Client: How does a binder grip a site made largely of histidines and charged side chains, with little exposed hydrophobic surface?

Consultant: It must replace the water it displaces with well-placed hydrogen bonds, and use whatever nonpolar surface there is. That is the problem on this type II toxin-antitoxin system HicA family toxin from Kineosporia.

Client: The target sequence, possibly one domain, is: MPEGPSSDAVAKVLRHHGFELVHQRGSHAKFRSSADPVRVVIVPMSRGHLKIGTFRSICRQAGLRPSDF

The starting nanobody is: EVQLVESGGGLVQPGGSLRLSCAASGRTSSIVGMAWFRQAPGQEREFVAGIYIRIGSTLYADSVRGRFTNSRDNSKNTLYLQMNSLRAEDTAVYYCAARGPSGGYRIRDAEDYAYWGQGTLVTVSS

Backbone model:
């Protein structure tokens, strides 16, 4: 997989897994899980696909696998 | 595609405990959320407890918080509801529900769940 999914696709999937957008400052959106343990995920919101390294970091922050997306 | 089978219902005295099980089969890898709902005679189906499968986060209705515990055995694709300190008001048919990634995402809303079990009756009576 030479590039990751779009930031919009990532945001949609995060909501299905219990994350809510709690703040957006410029191009970066902060998502937070509503349950214990609380997890925080920072998603760069841009047009186009995320770089694969950024996407993998998002997965680690969320506690999700790339296949969840 | 996904089949859910509840078990563990029965008759119990007030203050007692029961453990409900929901066994999932079929295309279970597509499940991202599961929940328990209940329906008493003449009442609307109501949310009891929900879980976001991947991150393990759980939510509870206010009426059961502190008394019921949702948990999951990933190796058996089984969701459990441990019900403690049962009251007469907990009498209902309990339903297990599941949803995938393309459906709705609101854990508390029955309409966002695509898959439902047949229910298991819990009766709390002295």
């Amino acid at each position: 997989m030479p590039e990751g999914p779009s930031s919009d696709a990532v945001a949609k999937v995060l909501r299905h897994h219990g994350f809510e957008l709690v703040h957006q400052r410029g191009s970066h959106a902060k998502f937070r899980s509503s349950a214990d343990p609380v997890r925080v995920v920072i998603v760069p919101m841009s047009r186009g696909h995320l770089k694969i390294g950024t996407f993998r970091s998002i997965c680690r922050q969320a506690g999700l696998r790339p296949s969840d997306f | 595609e996904v089949q859910l089978v509840e078990s563990g219902g029965g008759l119990v005295q007030p203050g007692g405990s029961l453990r409900l099980s929901c066994a999932a089969s079929g295309r279970t890898s597509s499940i991202v959320g599961m929940a328990w709902f209940r329906q008493a005679p003449g009442q609307e189906r109501e949310f009891v407890a929900g879980i976001y499968i991947r991150i393990g986060s759980t939510l509870y209705a206010d009426s059961v918080r502190g008394r019921f515990t949702n948990s999951r055995d990933n190796s058996k694709n089984t969701l459990y509801l441990q019900m403690n300190s049962l009251r007469a008001e907990d009498t209902a048919v309990y339903y297990c529900a599941a949803r995938g990634p393309s459906g709705g995402y609101r854990i508390r809303d029955a309409e966002d769940y695509a898959y439902w079990g047949q229910g298991t009756l819990v009766t709390v009576s002295s």

Consultant: Numbering runs sequentially along each chain, without an antibody scheme. Every structure and binding outcome here is computed, not measured. Each candidate is compared with the parent, the best design so far. The starting nanobody has no reliable pose, so its contacts are unknown.

Client: Take P101H and Y105V, in the binder's CDR3 loop. Gain, loss or no change?

Consultant: No real change is predicted. The pose stays uncertain, so there are no contacts to interpret, and we keep the starting design.

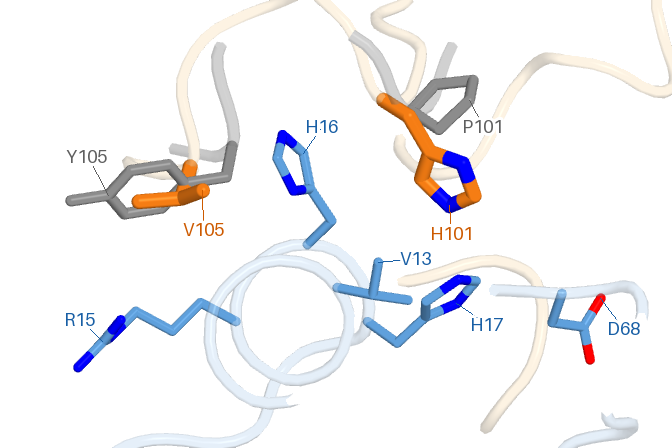
P101H and Y105V near target Arg15, His16 and His17, with old side chains gray, new ones orange and target residues blue. The close-ups each come from a single predicted structure, whose polar contacts are dashed; a bond that most other predictions lack is treated as absent in the text.

Client: Hypothetically, would Y52I in CDR2 with G100R in CDR3 make it better or worse at binding?

Consultant: Worse, in the model. Neither version settles on the target, so contacts cannot explain it. The parent stays.

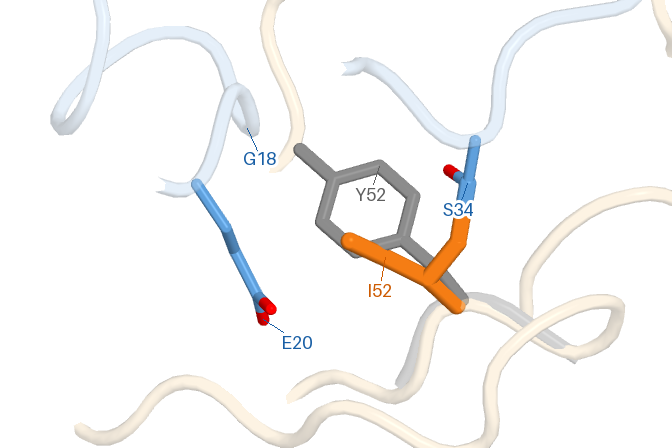
Y52I near target Gly18, Glu20 and Ser34, with the old binder laid onto the new pose.

Client: What's the verdict on V32L in CDR1, with I55R and S57A in CDR2?

Consultant: Favourable: predicted binding improves greatly, and this becomes the parent. A well-defined pose appears. Binder Leu32 rests against target His16, and binder Ala57 against target Ala35. The binder's Arg55 lies along the target's His17, Phe19 and Leu64, hydrogen-bonding to the His17 backbone and Ser33. Arginine may suit this mixed patch because its long stem packs while its tip donates hydrogen bonds, despite the positive target Arg39 nearby. The three substitutions share the credit.

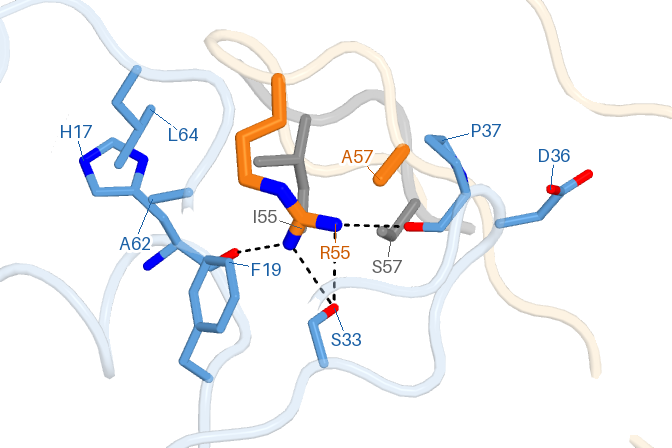
I55R and S57A with target His17, Phe19, Ser33, Asp36 and Leu64.

Client: Y52F and R55Y change that arginine and binder Tyr52, which lies against target His17, Gly18 and Ala35. Gain or loss?

Consultant: A large predicted loss, with no dependable pose left. Phenylalanine lacks the hydroxyl, and tyrosine probably cannot reproduce arginine's reach and bonding. Either could be responsible, and both are dropped.

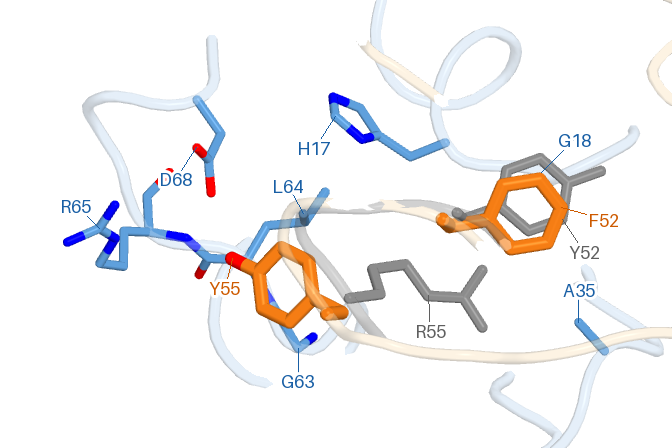
R55Y and Y52F laid onto the parent's pose, near target His17, Gly18, Ala35 and Leu64.

Client: Binder Ala57 touches target Ala35, and binder Tyr105 leans on target Arg15 and His16. Would A57G with Y105R bind better or worse?

Consultant: Worse, by prediction, and the pose becomes uncertain. Glycine gives up a methyl contact, while the new arginine may be repelled by target Arg15. We keep the parent.

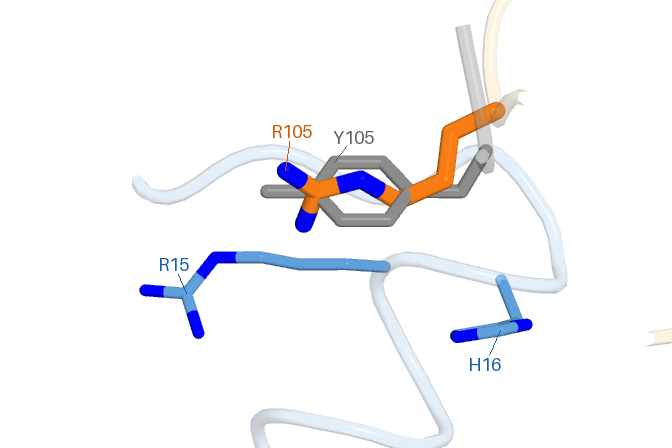
Y105R beside target Arg15 and His16.

Client: Y105H changes the same ring, and T58V changes a CDR2 residue whose backbone hydrogen-bonds to that of target Asp36. Your verdict?

Consultant: Neutral: predicted binding is about unchanged, so the parent stands. Binder Val58 keeps the backbone bond, which needs no side-chain atoms. Binder His105 still meets target Arg15 and His16, suggesting that another flat ring can serve.

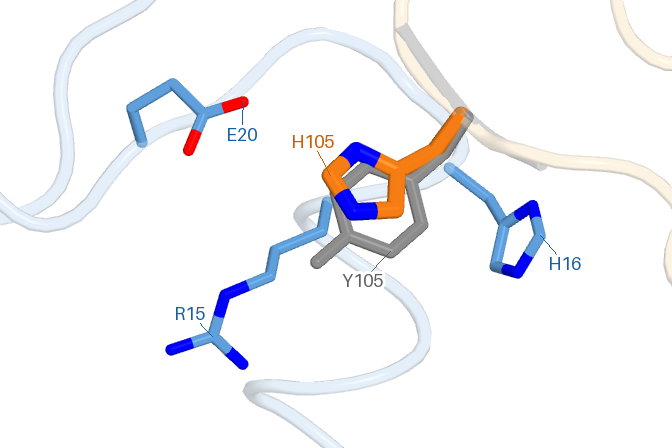
Y105H with target Arg15, His16 and Glu20.

Client: L32T alters the binder's contact with target His16, and R55Y again replaces the doubly hydrogen-bonded arginine. Gain, loss or no change?

Consultant: A large loss is predicted, and no clear pose survives. Threonine is shorter and more polar than leucine, so it may cover the histidine poorly. R55Y is common to two large losses, which casts suspicion on it without isolating it. Neither is kept.

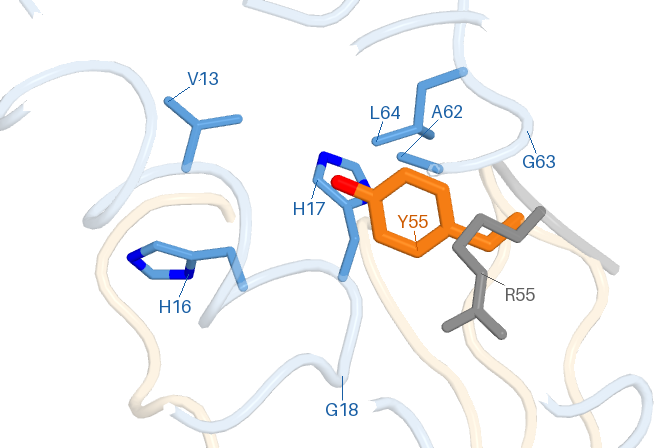
R55Y laid onto the parent's pose, near target His17, Ala62 and Leu64.

Client: Binder Arg99, in CDR3, hydrogen-bonds to the target's His16 backbone. Suppose R99M joins A57S, at the contact with target Ala35. Better or worse?

Consultant: Much worse, according to the model, which no longer places the binder reliably. Methionine has length but cannot donate that hydrogen bond, and serine makes a small nonpolar contact polar. Both may matter, and the parent remains.

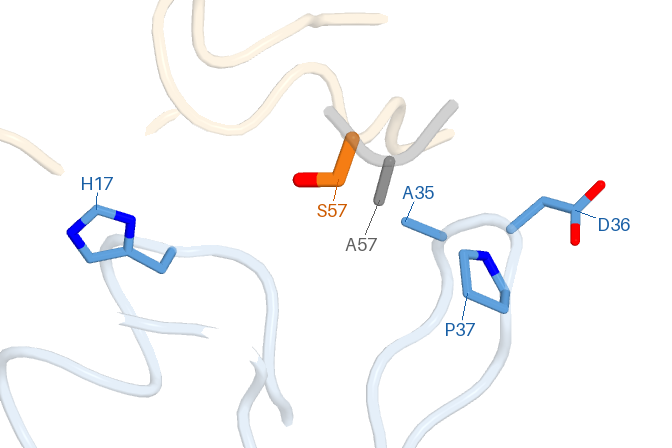
A57S near target His17, Ala35, Asp36 and Pro37.

Client: How do you judge G33S in CDR1 with I53V in CDR2? Neither position touches the target consistently.

Consultant: Favourably: predicted binding improves, giving a new parent. The new residues make no steady contact either, but binder Arg99 gains another hydrogen bond to target His16. They may act indirectly by shaping the loops, though the contacts don't establish that.

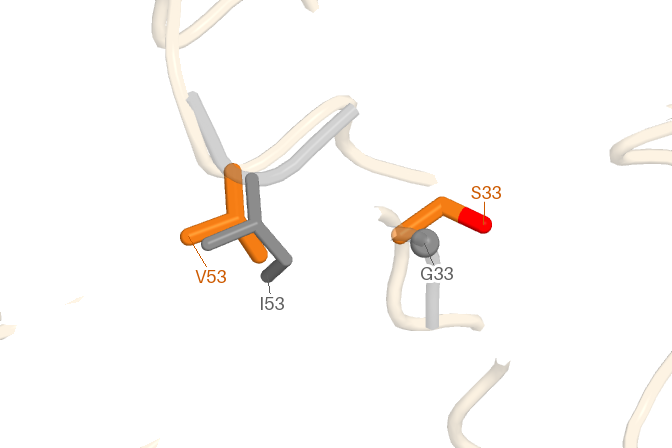
G33S and I53V, with no target residue close enough to be drawn.

Client: Consider Y52N, T58E and L59Y. Binder Tyr52 covers target His17, Gly18 and Ala35, binder Thr58 pairs backbones with target Asp36, and binder Leu59 touches target Ala35. Gain or loss?

Consultant: A large computed loss, leaving the pose unresolved. Asparagine lacks the ring's broad face, glutamate brings negative charge near target Asp36, and tyrosine may crowd target Ala35. These possibilities cannot be separated, and none of the three is kept.

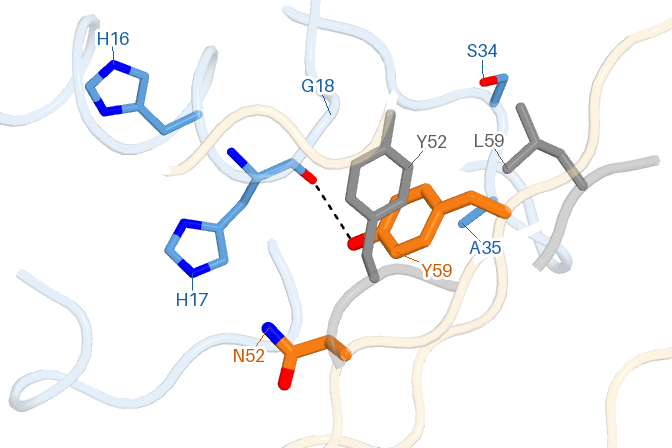
Y52N and L59Y near target His17, Gly18, Ser34 and Ala35.

Client: Would Y52S and T58K, at that same ring contact and backbone pairing, help or hurt?

Consultant: They are predicted to hurt badly, with no trustworthy pose. Lysine might seem a good partner for target Asp36, but it doesn't rescue the pair. Serine probably leaves the surface under the ring uncovered. The parent stays.

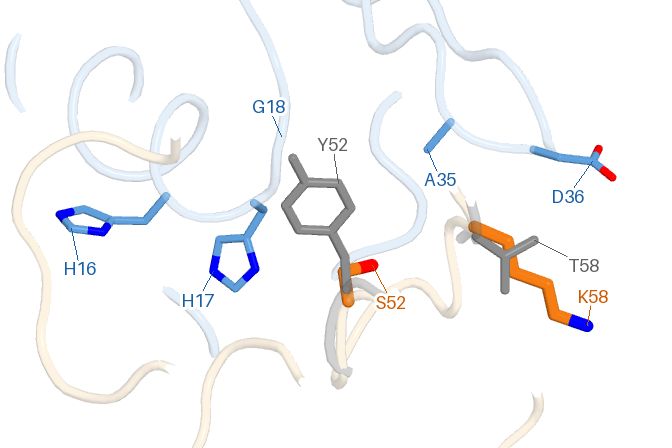
Y52S and T58K laid onto the parent's pose, near target His17, Gly18, Ala35 and Asp36.

Client: What's the verdict on R55I, A57W and Y105S? In this parent, binder Arg55 keeps both hydrogen bonds, Ala57 still meets target Ala35, and binder Tyr105 hydrogen-bonds to target Arg15 as well as packing there.

Consultant: Strongly unfavourable for predicted binding, and the pose is undefined. Isoleucine cannot make arginine's bonds, tryptophan may not fit alanine's space, and serine has no ring to lay on target Arg15 and His16. All are discarded.

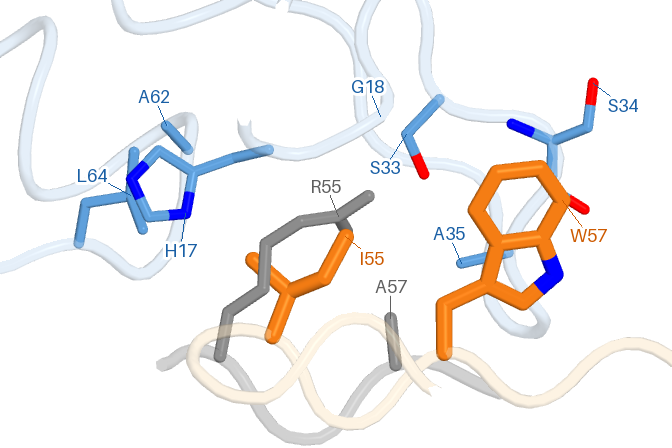
R55I and A57W near target His17, Ser33, Ala35 and Leu64.

Client: Y52N and Y105E replace the binder's tyrosines on either side of target His16 and His17. Gain, loss or no change?

Consultant: A large predicted loss, again without a settled pose. Glutamate could in principle pair with target Arg15, but any such attraction seems not to make up for two missing rings. We keep the parent.

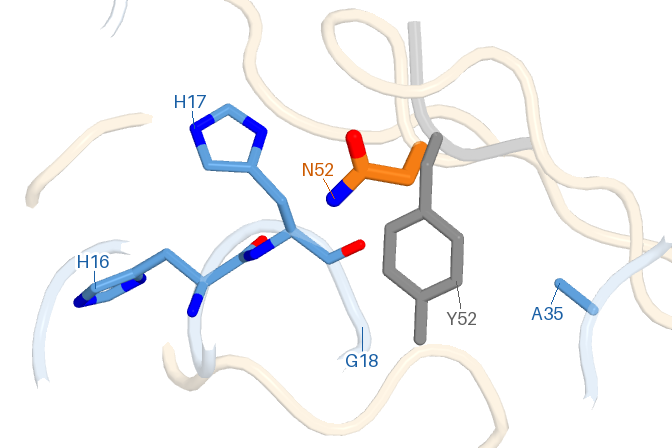
Y52N laid onto the parent's pose, near target His16, His17, Gly18 and Ala35.

Client: R55I and A57S restore the starting residues at the contacts with target Phe19, Leu64 and Ala35. Would binding be better or worse?

Consultant: Far worse in the prediction, so the parent holds, but here a pose remains. Binder Ile55 touches target Phe19, Arg39 and Leu64, without the hydrogen bonds to His17 and Ser33. Binder Ser57 still meets target Ala35, while binder Tyr52 loses that contact and gains target His16. The likely lesson is that packing alone doesn't replace arginine's bonds, even with the like-charge problem removed.

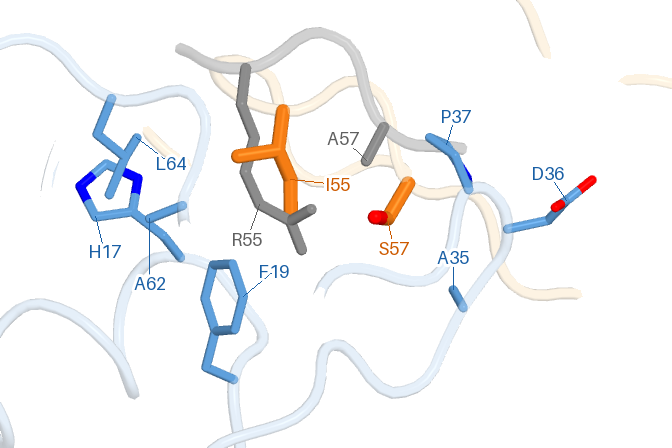
R55I and A57S with target His17, Phe19, Ala35 and Leu64.

Client: Binder Gly56 only grazes target Asp36, and binder Gly100 has no steady contact. Your verdict on G56Y with G100T?

Consultant: Favourable: modelled binding improves, and this is the new parent. Binder Tyr56 merely brushes target Asp36 and Pro37, binder Thr100 has no steady partner, and binder Arg99 loses its extra bond to target His16. Contacts don't explain the gain. Replacing glycines may stiffen the loops, but that is conjecture.

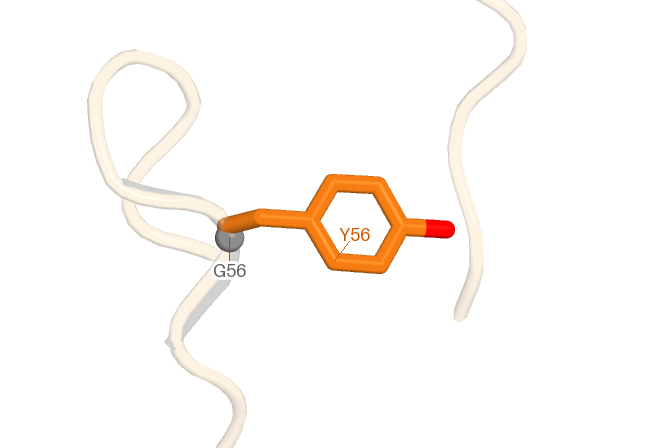
G56Y, with no target residue close enough to be drawn.

Client: L32V, R55I and Y56G revert the binder's contact with target His16, its hydrogen-bonding arginine and that lightly touching tyrosine. Gain or loss?

Consultant: A large predicted loss, so nothing carries forward. Binder Val32 touches target His16 and His17, Ile55 touches target Phe19 and Leu64, and Gly56 skims target Asp36 and Pro37. Elsewhere, binder Arg54 reaches target Leu64, and binder Arg99 and Pro101 gain hydrogen bonds to target His16. These apparently don't compensate, and the missing bonds from position 55 are again a plausible cause.

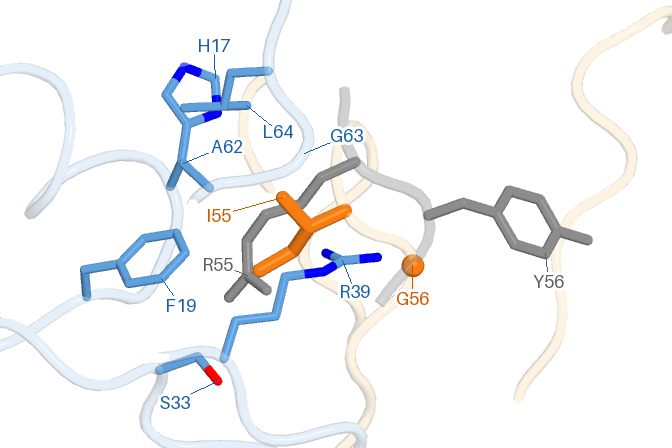
R55I and Y56G near target His17, Phe19, Ser33, Arg39 and Leu64.

Client: Binder Ala57 now just grazes target Ala35, Asp36 and Pro37, while binder Leu59 rests on Ala35. Would A57G with L59I bind better or worse?

Consultant: Worse, as computed, and the parent stays. Binder Ile59 keeps the contact with target Ala35, and binder Gly57 loses only the faint touch on target Pro37. So small a difference explains little, though glycine may loosen the loop.

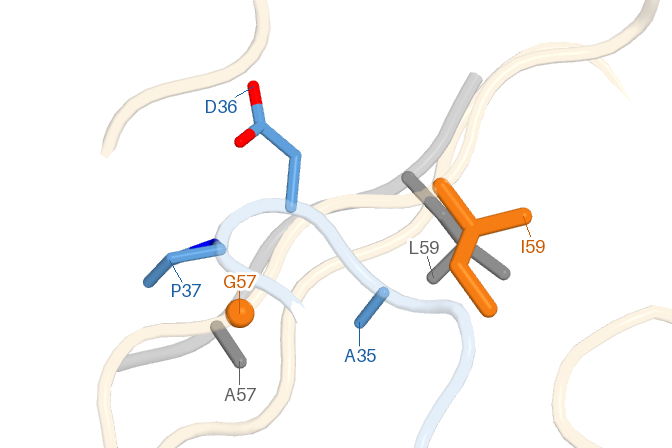
A57G and L59I with target Ala35, Asp36 and Pro37.

Client: Which design comes out best?

Consultant: The one carrying V32L, G33S, I53V, I55R, G56Y, S57A and G100T. It has a confident modelled interface and far better predicted binding than the start.

Its sequence is: EVQLVESGGGLVQPGGSLRLSCAASGRTSSILSMAWFRQAPGQEREFVAGIYVRRYATLYADSVRGRFTNSRDNSKNTLYLQMNSLRAEDTAVYYCAARTPSGGYRIRDAEDYAYWGQGTLVTVSS

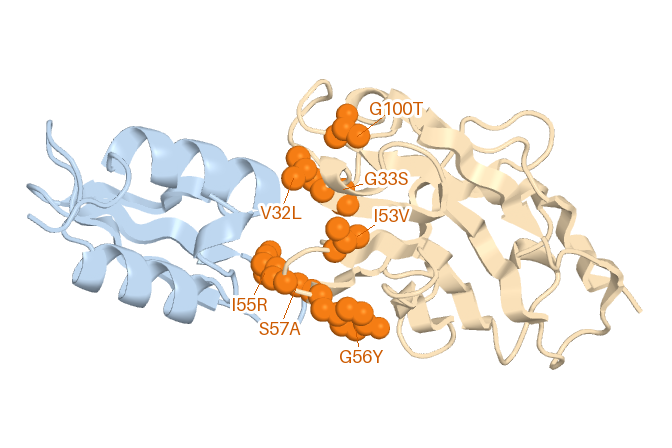
The final complex, with the target pale blue, the binder pale orange and side chains that differ from the start as orange spheres.

Client: So what does this target want from a binder?

Consultant: The predictions favor an interface led by CDR2. Binder position 55 suits arginine, which packs on target Phe19 and Leu64 while bonding to Ser33 and the His17 backbone. Position 52 favors tyrosine over target His17, Gly18 and Ala35. Position 58 contributes its backbone to target Asp36, with threonine or valine serving, and small Ala57 and nonpolar Leu59 sit by target Ala35. Binder Arg54 packs on target His17 and Asp68, despite the nearby like charge of Arg65.

Around target His16, they favor leucine at binder position 32, arginine at 99 to bond to the target's backbone, and a ring at 105, tyrosine or histidine, that also covers target Arg15.

They argue against isoleucine or tyrosine at binder position 55, removing the ring at 52, glycine or bulk at 57, and charge at 58 or 105. Because the substitutions come in groups, each of these preferences remains an inference.